The target was a 1,4-alpha-glucan branching enzyme from Nocardia, represented by a sequence that may be just one domain of the protein.

Target sequence: MPDPEPADGYRVTTEPSVIRSWAEHRGARPAVASDPGRPDGPEPLRINFPGYREDGLREVSWDEWFRLFDERELAFVFQEQTAEGGPSSFYRLDARPAEP

The site was a patch of strands and neighbouring loops that mixed aromatic, polar and charged side chains. An 85-residue helical minibinder faced it with its first and third helices.

Starting binder sequence: PPELSDEEYRFPLNRLFNRHQEVSEEGKREIVRELEEIFRRIIREGKLHLAREFIEHARQFRDEYLEEMIERLERMLEEAERELQ

Computed backbone of the complex, before any changes:
């Protein structure tokens, strides 16, 4: 079975340097979120973008973010460019693929 | 105040999509309503390329609540595109 591939314009990585570079070129910082529906649960990982002030995010260090990212076996799926060719801020976190 | 830029839409969309993956079923439905409201604004402002990106991004999650939403959004986008023809 071949490795899963994202849709056109999306890339997948688990490399901290790639994730950090992508975020920092967009002025974003690592964060975690509160989950009001599950206050006891783990705080989800987020990337916090500076042009948008949202409540409920707590900024953390990249070291803590990547430790949680690796512990939770996540992959970072991100868009490099919008349809118009500018830098995109779209991303998501997926479980790492289980391939033979 | 001036019109929102595409990035000013993308930021809250990013937050809502990612939060949708981490909340209860009640929270998921609330977020879908918020996403649809933002989508309607995008359509109203004529940002049809952003509307397409919105739908494509939502599809990447392979989430049943978002896929149900996508069916509604695709119909709204098709209607908007027809009105520009």
């Amino acid at each position: 079975m071949p490795d899963p591939e994202p849709a056109d314009g999306y890339r997948v990585t688990t490399e901290p340097s790639v994730i950090r570079s992508w975020a920092e070129h967009r002025g974003a910082r690592p964060a975690v979120a509160s989950d009001p529906g599950r206050p006891d649960g783990p705080e989800p990982l987020r990337i916090n973008f500076p042009g948008y002030r949202e409540d409920g995010l707590r900024e953390v260090s990249w070291d803590e973010w990547f430790r949680l990212f690796d512990e939770r076996e996540l992959a970072f799926v991100f868009q490099e460019q919008t349809a118009e060719g500018g830098p995109s801020s779209f991303y998501r976190l997926d479980a790492r693929p289980a391939e033979p | 105040p001036p019109e929102l830029s595409d990035e000013e839409y993308r930021f809250p969309l990013n937050r809502l999509f990612n939060r949708h993956q981490e909340v209860s079923e009640e929270g998921k439905r609330e977020i879908v309503r918020e996403l649809e409201e933002i989508f309607r604004r995008i359509i109203r402002e004529g940002k049809l390329h952003l509307a397409r990106e919105f739908i494509e991004h939502a599809r990447q999650f392979r989430d049943e609540y978002l896929e149900e939403m996508i069916e509604r959004l695709e119909r709204m986008l098709e209607e908007a595109e027809r009105e520009l023809q």

All structures and outcomes below came from a structural model, and remain predictions untested by experiment. Each design was made from, and compared with, the best one up to that point, called the parent.

## Design 1: F61->Q

The change F61->Q, in the binder's third helix, decreased predicted affinity. F61 had rested against target R92, and an aromatic ring is a good partner for the long, flat-tipped side chain of arginine. Glutamine probably offered a poorer surface, although the model could not place this binder reliably enough to show its contacts.

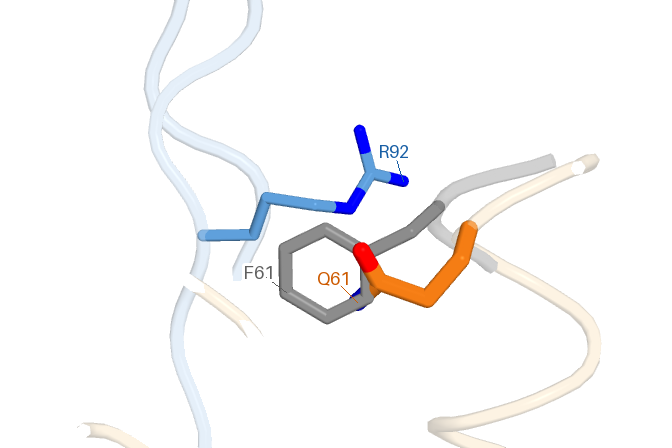
F61->Q beside target R92, with the old side chain in gray, the new one in orange and target residues in blue. Throughout, dashed lines are the polar contacts of just the one model drawn; the discussion ignores those that don't recur across predictions.

## Design 2: L13->F

With L13->F in the first helix, the design ranked lower than the parent. The leucine had made a nonpolar contact with target F90. No dependable binding geometry emerged for the phenylalanine, which kept the hydrophobic character but may have been too large or rigid for the space.

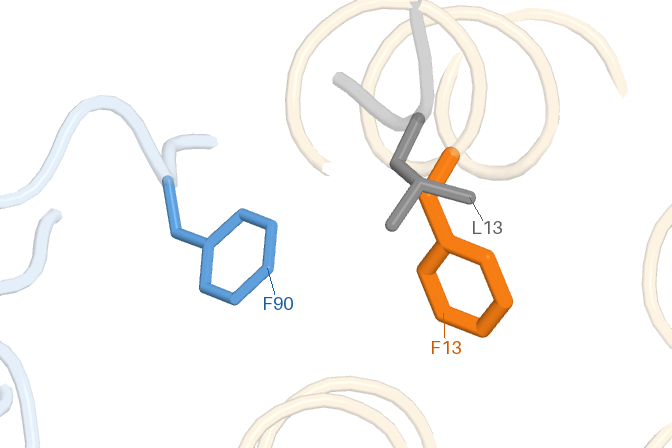
L13->F beside target F90.

## Design 3: S24->N and E53->M

Together, S24->N and E53->M lowered predicted affinity. Binder S24, in a loop, had no persistent target contact, whereas E53 in the third helix touched target T82 and hydrogen-bonded to the backbone of A83. Methionine cannot match a carboxylate as a hydrogen-bond acceptor, making it the likelier cause, but the new complex was uncertain and the two effects could not be separated.

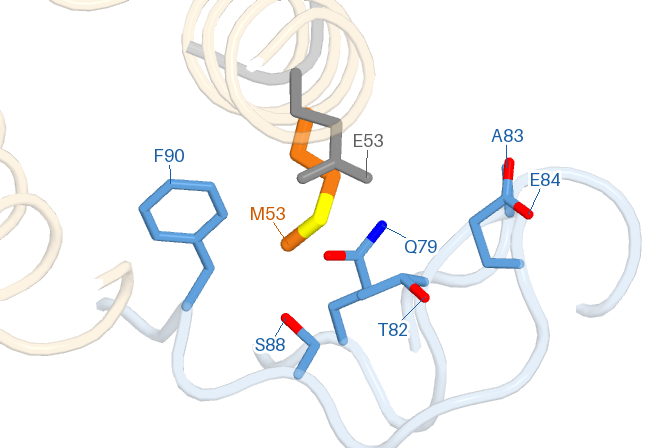
E53->M among target Q79, T82, A83, E84, S88 and F90.

## Design 4: E53->I

E53->I on its own ranked below the parent. Isoleucine could not preserve the glutamate's hydrogen bond to the target A83 backbone, and it brought a branched, nonpolar group to the spot beside target T82. The binder's position was left unresolved, but the result suggested that this polar loop preferred a flexible, polar partner.

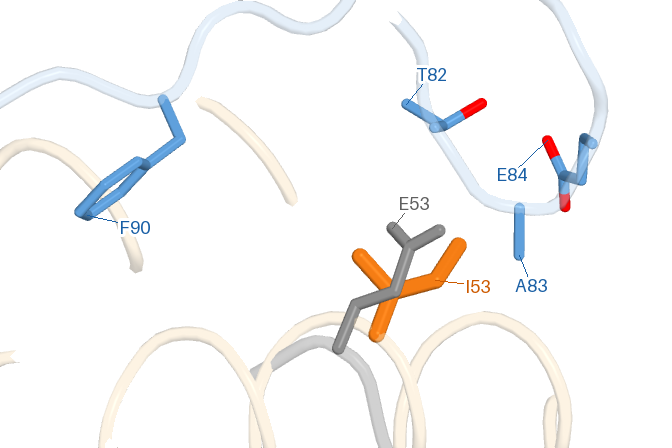
E53->I with target T82, A83, E84 and F90.

## Design 5: E22->I

Predicted affinity decreased when the first helix received E22->I. The glutamate had lain against target P44, a contact that a hydrophobic side chain might seem to suit, so that contact alone did not explain the loss. With no trustworthy model of the new complex, one could only infer that branching or the loss of polarity was unwelcome near target R46.

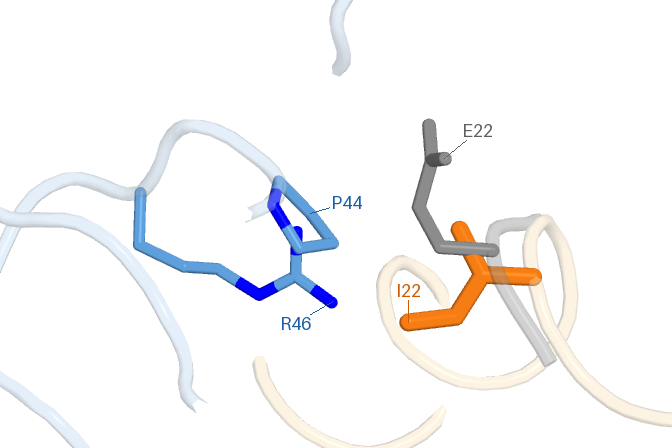
E22->I near target P44 and R46.

## Design 6: E7->K

The charge reversal E7->K, early in the first helix, ranked lower. E7 had formed a hydrogen bond with target S89. Lysine can donate hydrogen bonds but cannot accept them, so it probably failed to take over that role, though its placement could not be established.

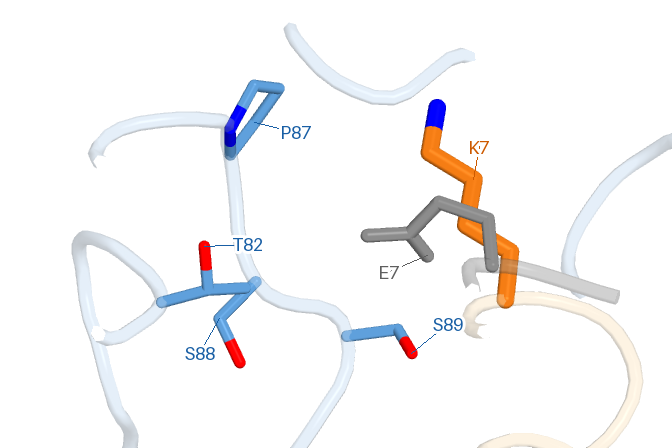
E7->K with target T82, P87, S88 and S89.

## Design 7: S24->A

S24->A left predicted affinity essentially unchanged. Neither the serine nor the alanine kept up a contact with the target from this binder loop, so removing the hydroxyl apparently cost little. The change was not retained.

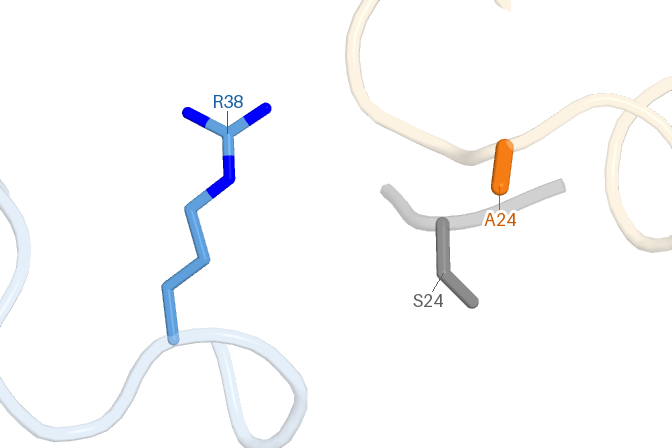
S24->A near target R38.

## Design 8: Q60->M

The design carrying Q60->M in the third helix ranked about level with the parent. Q60 had leaned on target Y10 and used its own backbone to hydrogen-bond to target R92. Methionine has a similar length and the same backbone, so it could in principle have served both purposes. Its arrangement on the target was doubtful, however, and the parent was kept.

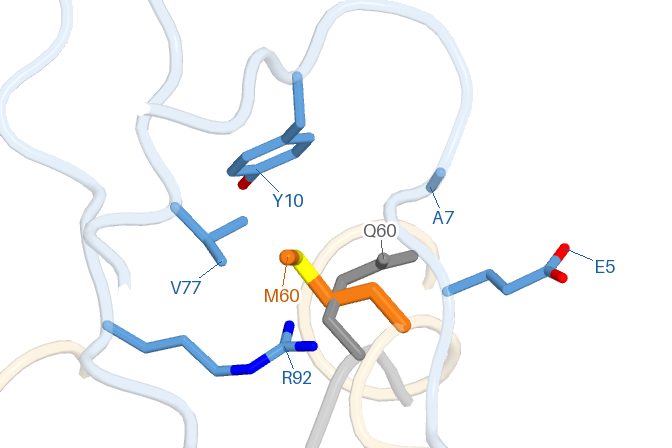
Q60->M among target E5, A7, Y10, V77 and R92.

## Design 9: R15->Y

R15->Y, in the first helix, brought a decrease in predicted affinity. The arginine had lain alongside target E54 and formed a salt bridge with it. Tyrosine lacks both the positive charge and the flexible reach, a plausible reason for the loss, although the model gave no firm picture of where the ring went.

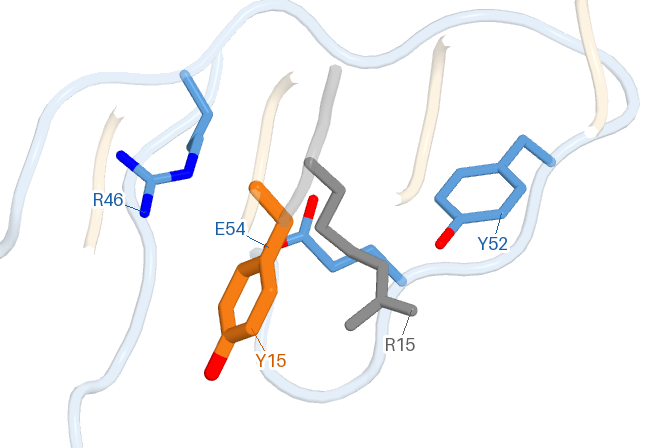
R15->Y with target R46, Y52 and E54.

## Design 10: S24->Y

With S24->Y in the binder loop, predicted affinity increased. Where serine had made no lasting contact, tyrosine reached target R38 and P39. Aromatic rings sit well against both arginine and proline, and the neutral result with alanine suggested that the gain came from the added ring rather than from removing serine. This design became the parent.

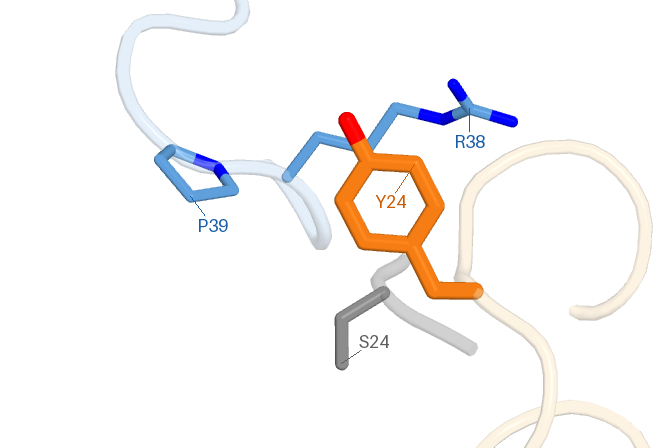
S24->Y beside target R38 and P39.

## Design 11: R10->N and E37->R

Combining R10->N with E37->R ranked far below the new parent. Binder R10, in the first helix, had stretched across target T82 and F90, while E37 in the second helix had no regular contact with the target. The altered binder found no reliable position. Shortening residue 10 was the more obvious suspect, but this pair alone could not establish that.

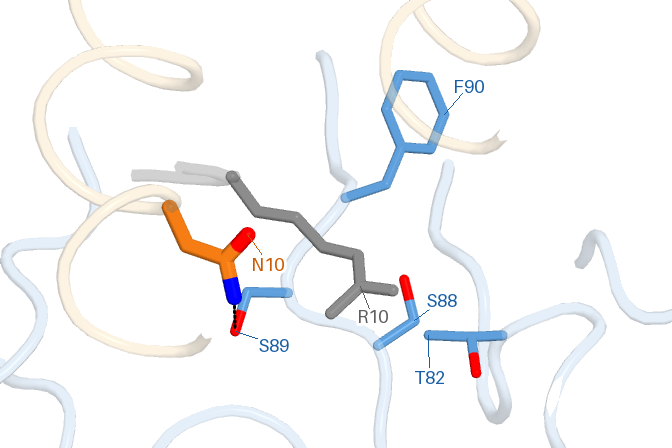
R10->N with target T82, S88, S89 and F90.

## Design 12: R10->N

Made alone, R10->N decreased predicted affinity sharply, and again the complex was poorly defined. Asparagine is uncharged and much shorter than arginine, and probably could not cover target T82 and F90. This change was therefore enough to account for the previous large drop, leaving the effect of E37->R unknown.

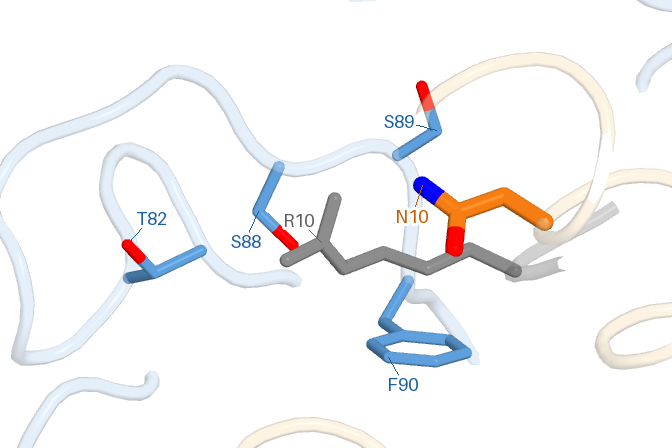
R10->N as a single change, with target T82, S88, S89 and F90.

## Design 13: R15->Q

R15->Q ranked lower than the parent. In this parent, binder R15 hydrogen-bonded to target Y52 and touched E54. Glutamine can also form hydrogen bonds, but it is shorter and neutral, and no contacts could be assigned to it with confidence. Taken with the tyrosine result, this suggested that the position benefited from arginine's reach or charge, beyond a mere ability to hydrogen-bond.

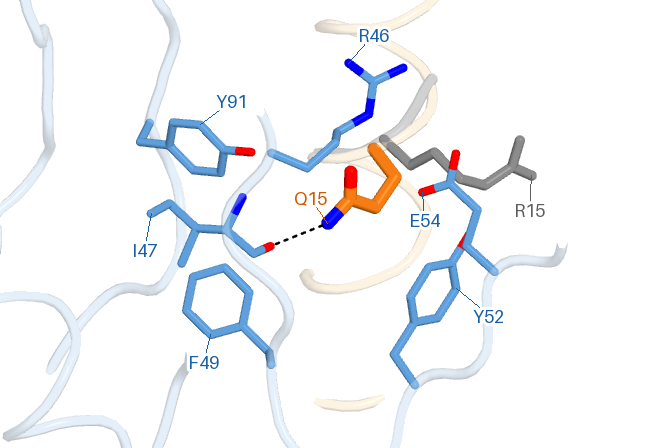
R15->Q among target R46, I47, F49, Y52, E54 and Y91.

## Design 14: R15->Q and H49->V

Predicted affinity also decreased for R15->Q paired with H49->V. Besides removing the arginine that met target Y52 and E54, this design replaced a third-helix histidine that had touched target E84. Valine would be a poor companion for a carboxylate, but the binding mode was unresolved and R15->Q had already ranked lower alone. All that could be said of H49->V was that it did not rescue the design.

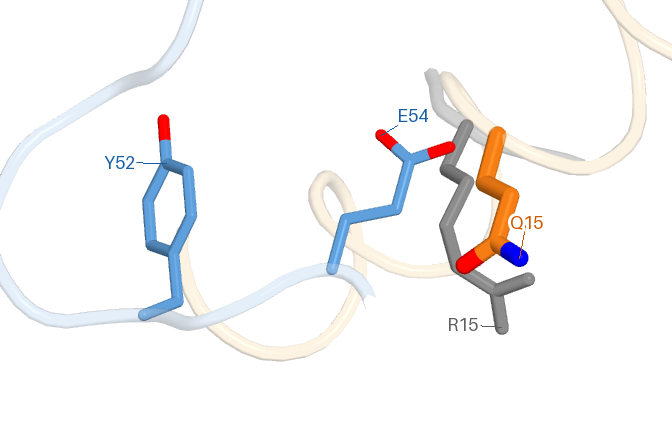
R15->Q with target Y52 and E54.

## Design 15: E53->I

E53->I, now made in the parent carrying Y24, ranked much lower. Here the binder's glutamate lay against target T82 and F90, without the earlier hydrogen bond to A83, so loss of that bond could not be the whole explanation. The model again failed to settle on a complex. Across the changes at this position, the common thread seemed to be a nonpolar side chain fitting poorly beside the target's polar loop.

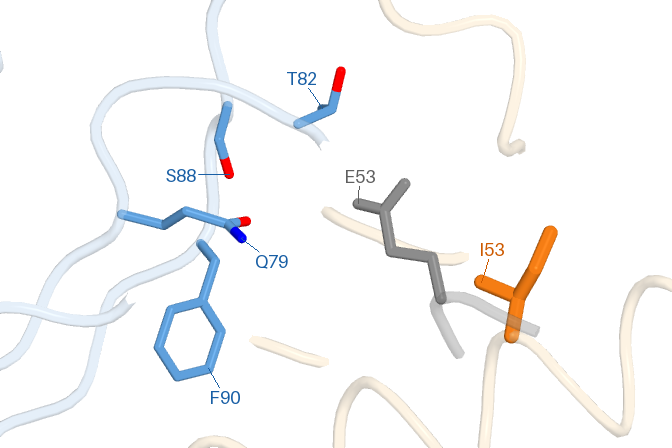
E53->I with target Q79, T82, S88 and F90.

## Design 16: F11->Y

Adding a hydroxyl through F11->Y, in the first helix, decreased predicted affinity. The phenylalanine had nestled among target F49, Y52 and S89. In this largely aromatic setting, the hydroxyl may have lacked room or a hydrogen-bonding partner, though the new structure was too uncertain to tell.

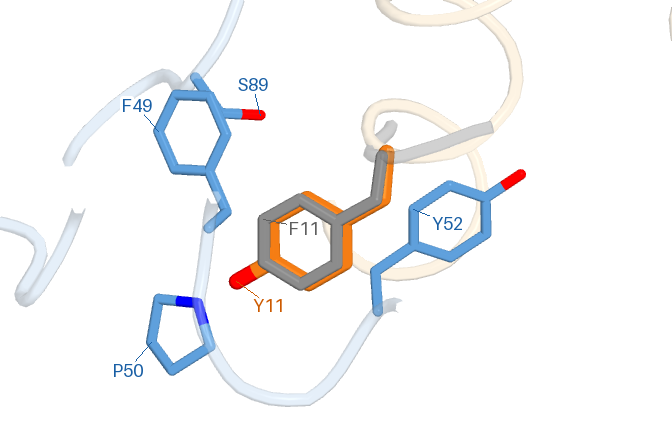
F11->Y among target F49, P50, Y52 and S89.

## Design 17: N14->H and E22->S

N14->H and E22->S, both in the first helix, together produced a large increase in predicted affinity, and both were kept. Binder N14 had hydrogen-bonded to the backbone of target S89 and Y91 while touching F90 and Y91. The histidine instead lay against S89 and F90, hydrogen-bonding to S89 and to the F90 backbone. Binder E22 had contacted target P44, formed a salt bridge with R46 and hydrogen-bonded through its own backbone to R38. Serine kept the P44 contact and met R46 with a hydrogen bond, so a negative charge was apparently not required there.

The binder also shifted on the target. Its R10 gained a salt bridge with target E84, and its R15 gained contact with F49 and a hydrogen bond to the S89 backbone. Lost were the hydrogen bond from binder E7 to target S89 and the contacts of binder R10 with F90 and binder P12 with Y52. The new side chains may have allowed a better overall seating, but neither was tried alone, so the credit belonged to the pair.

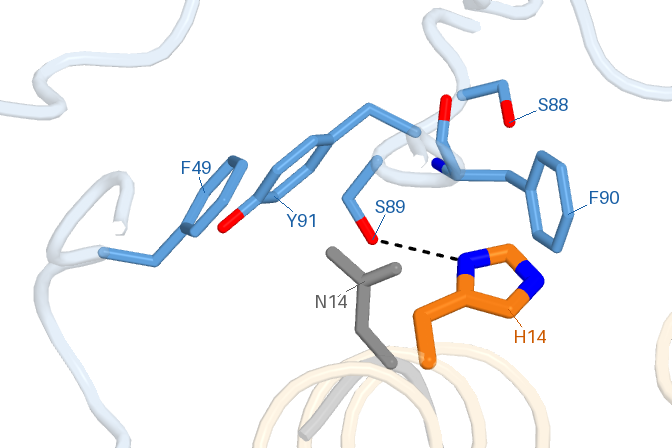
N14->H with target F49, S88, S89, F90 and Y91.

## The final design and the target's preferences

Design 17 was the best overall. It carried N14->H, E22->S and S24->Y, ranked far higher than the starting binder and had a confidently modelled interface.

Final binder sequence: PPELSDEEYRFPLHRLFNRHQSVYEEGKREIVRELEEIFRRIIREGKLHLAREFIEHARQFRDEYLEEMIERLERMLEEAERELQ

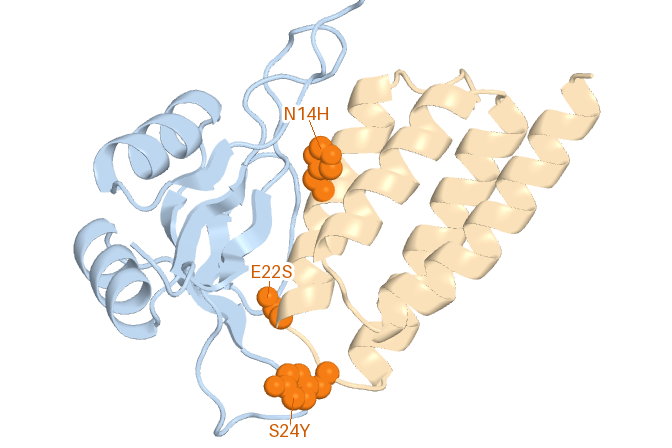
The whole final complex, with the target in pale blue, the binder in pale orange and side chains that differ from the start as orange spheres.

The predictions favored a first helix that combined aromatic contact with hydrogen bonding. Binder F11 sat among target F49, G51, Y52 and S89, while binder H14, R15 and N18 hydrogen-bonded along target S89 to Y91, largely to the backbone. Long, positive side chains were preferred at binder positions 10, by target T82 and E84, and 15, by target F49 and Y52. Binder R19 also reached target Y52 and E54. Farther along, the predictions favored a small, polar S22 by target P44 and R46, at least in company with H14, and an aromatic Y24 against target R38.

On the third helix, they favored an aromatic F61 against target F90 and R92, with binder H57 and Q60 meeting target Y10. The roles of binder N18, R19 and H57 rested on modelled contacts alone, as did a possible repulsion between binder D6 and target E84.

The predictions disfavored shortening binder R10 or placing isoleucine at 53 most strongly, even though E53 made no steady contact in the final model. They also argued against replacing R15 with glutamine or tyrosine, enlarging F11 or L13, putting lysine at 7 or isoleucine at 22, and giving up the ring at 61.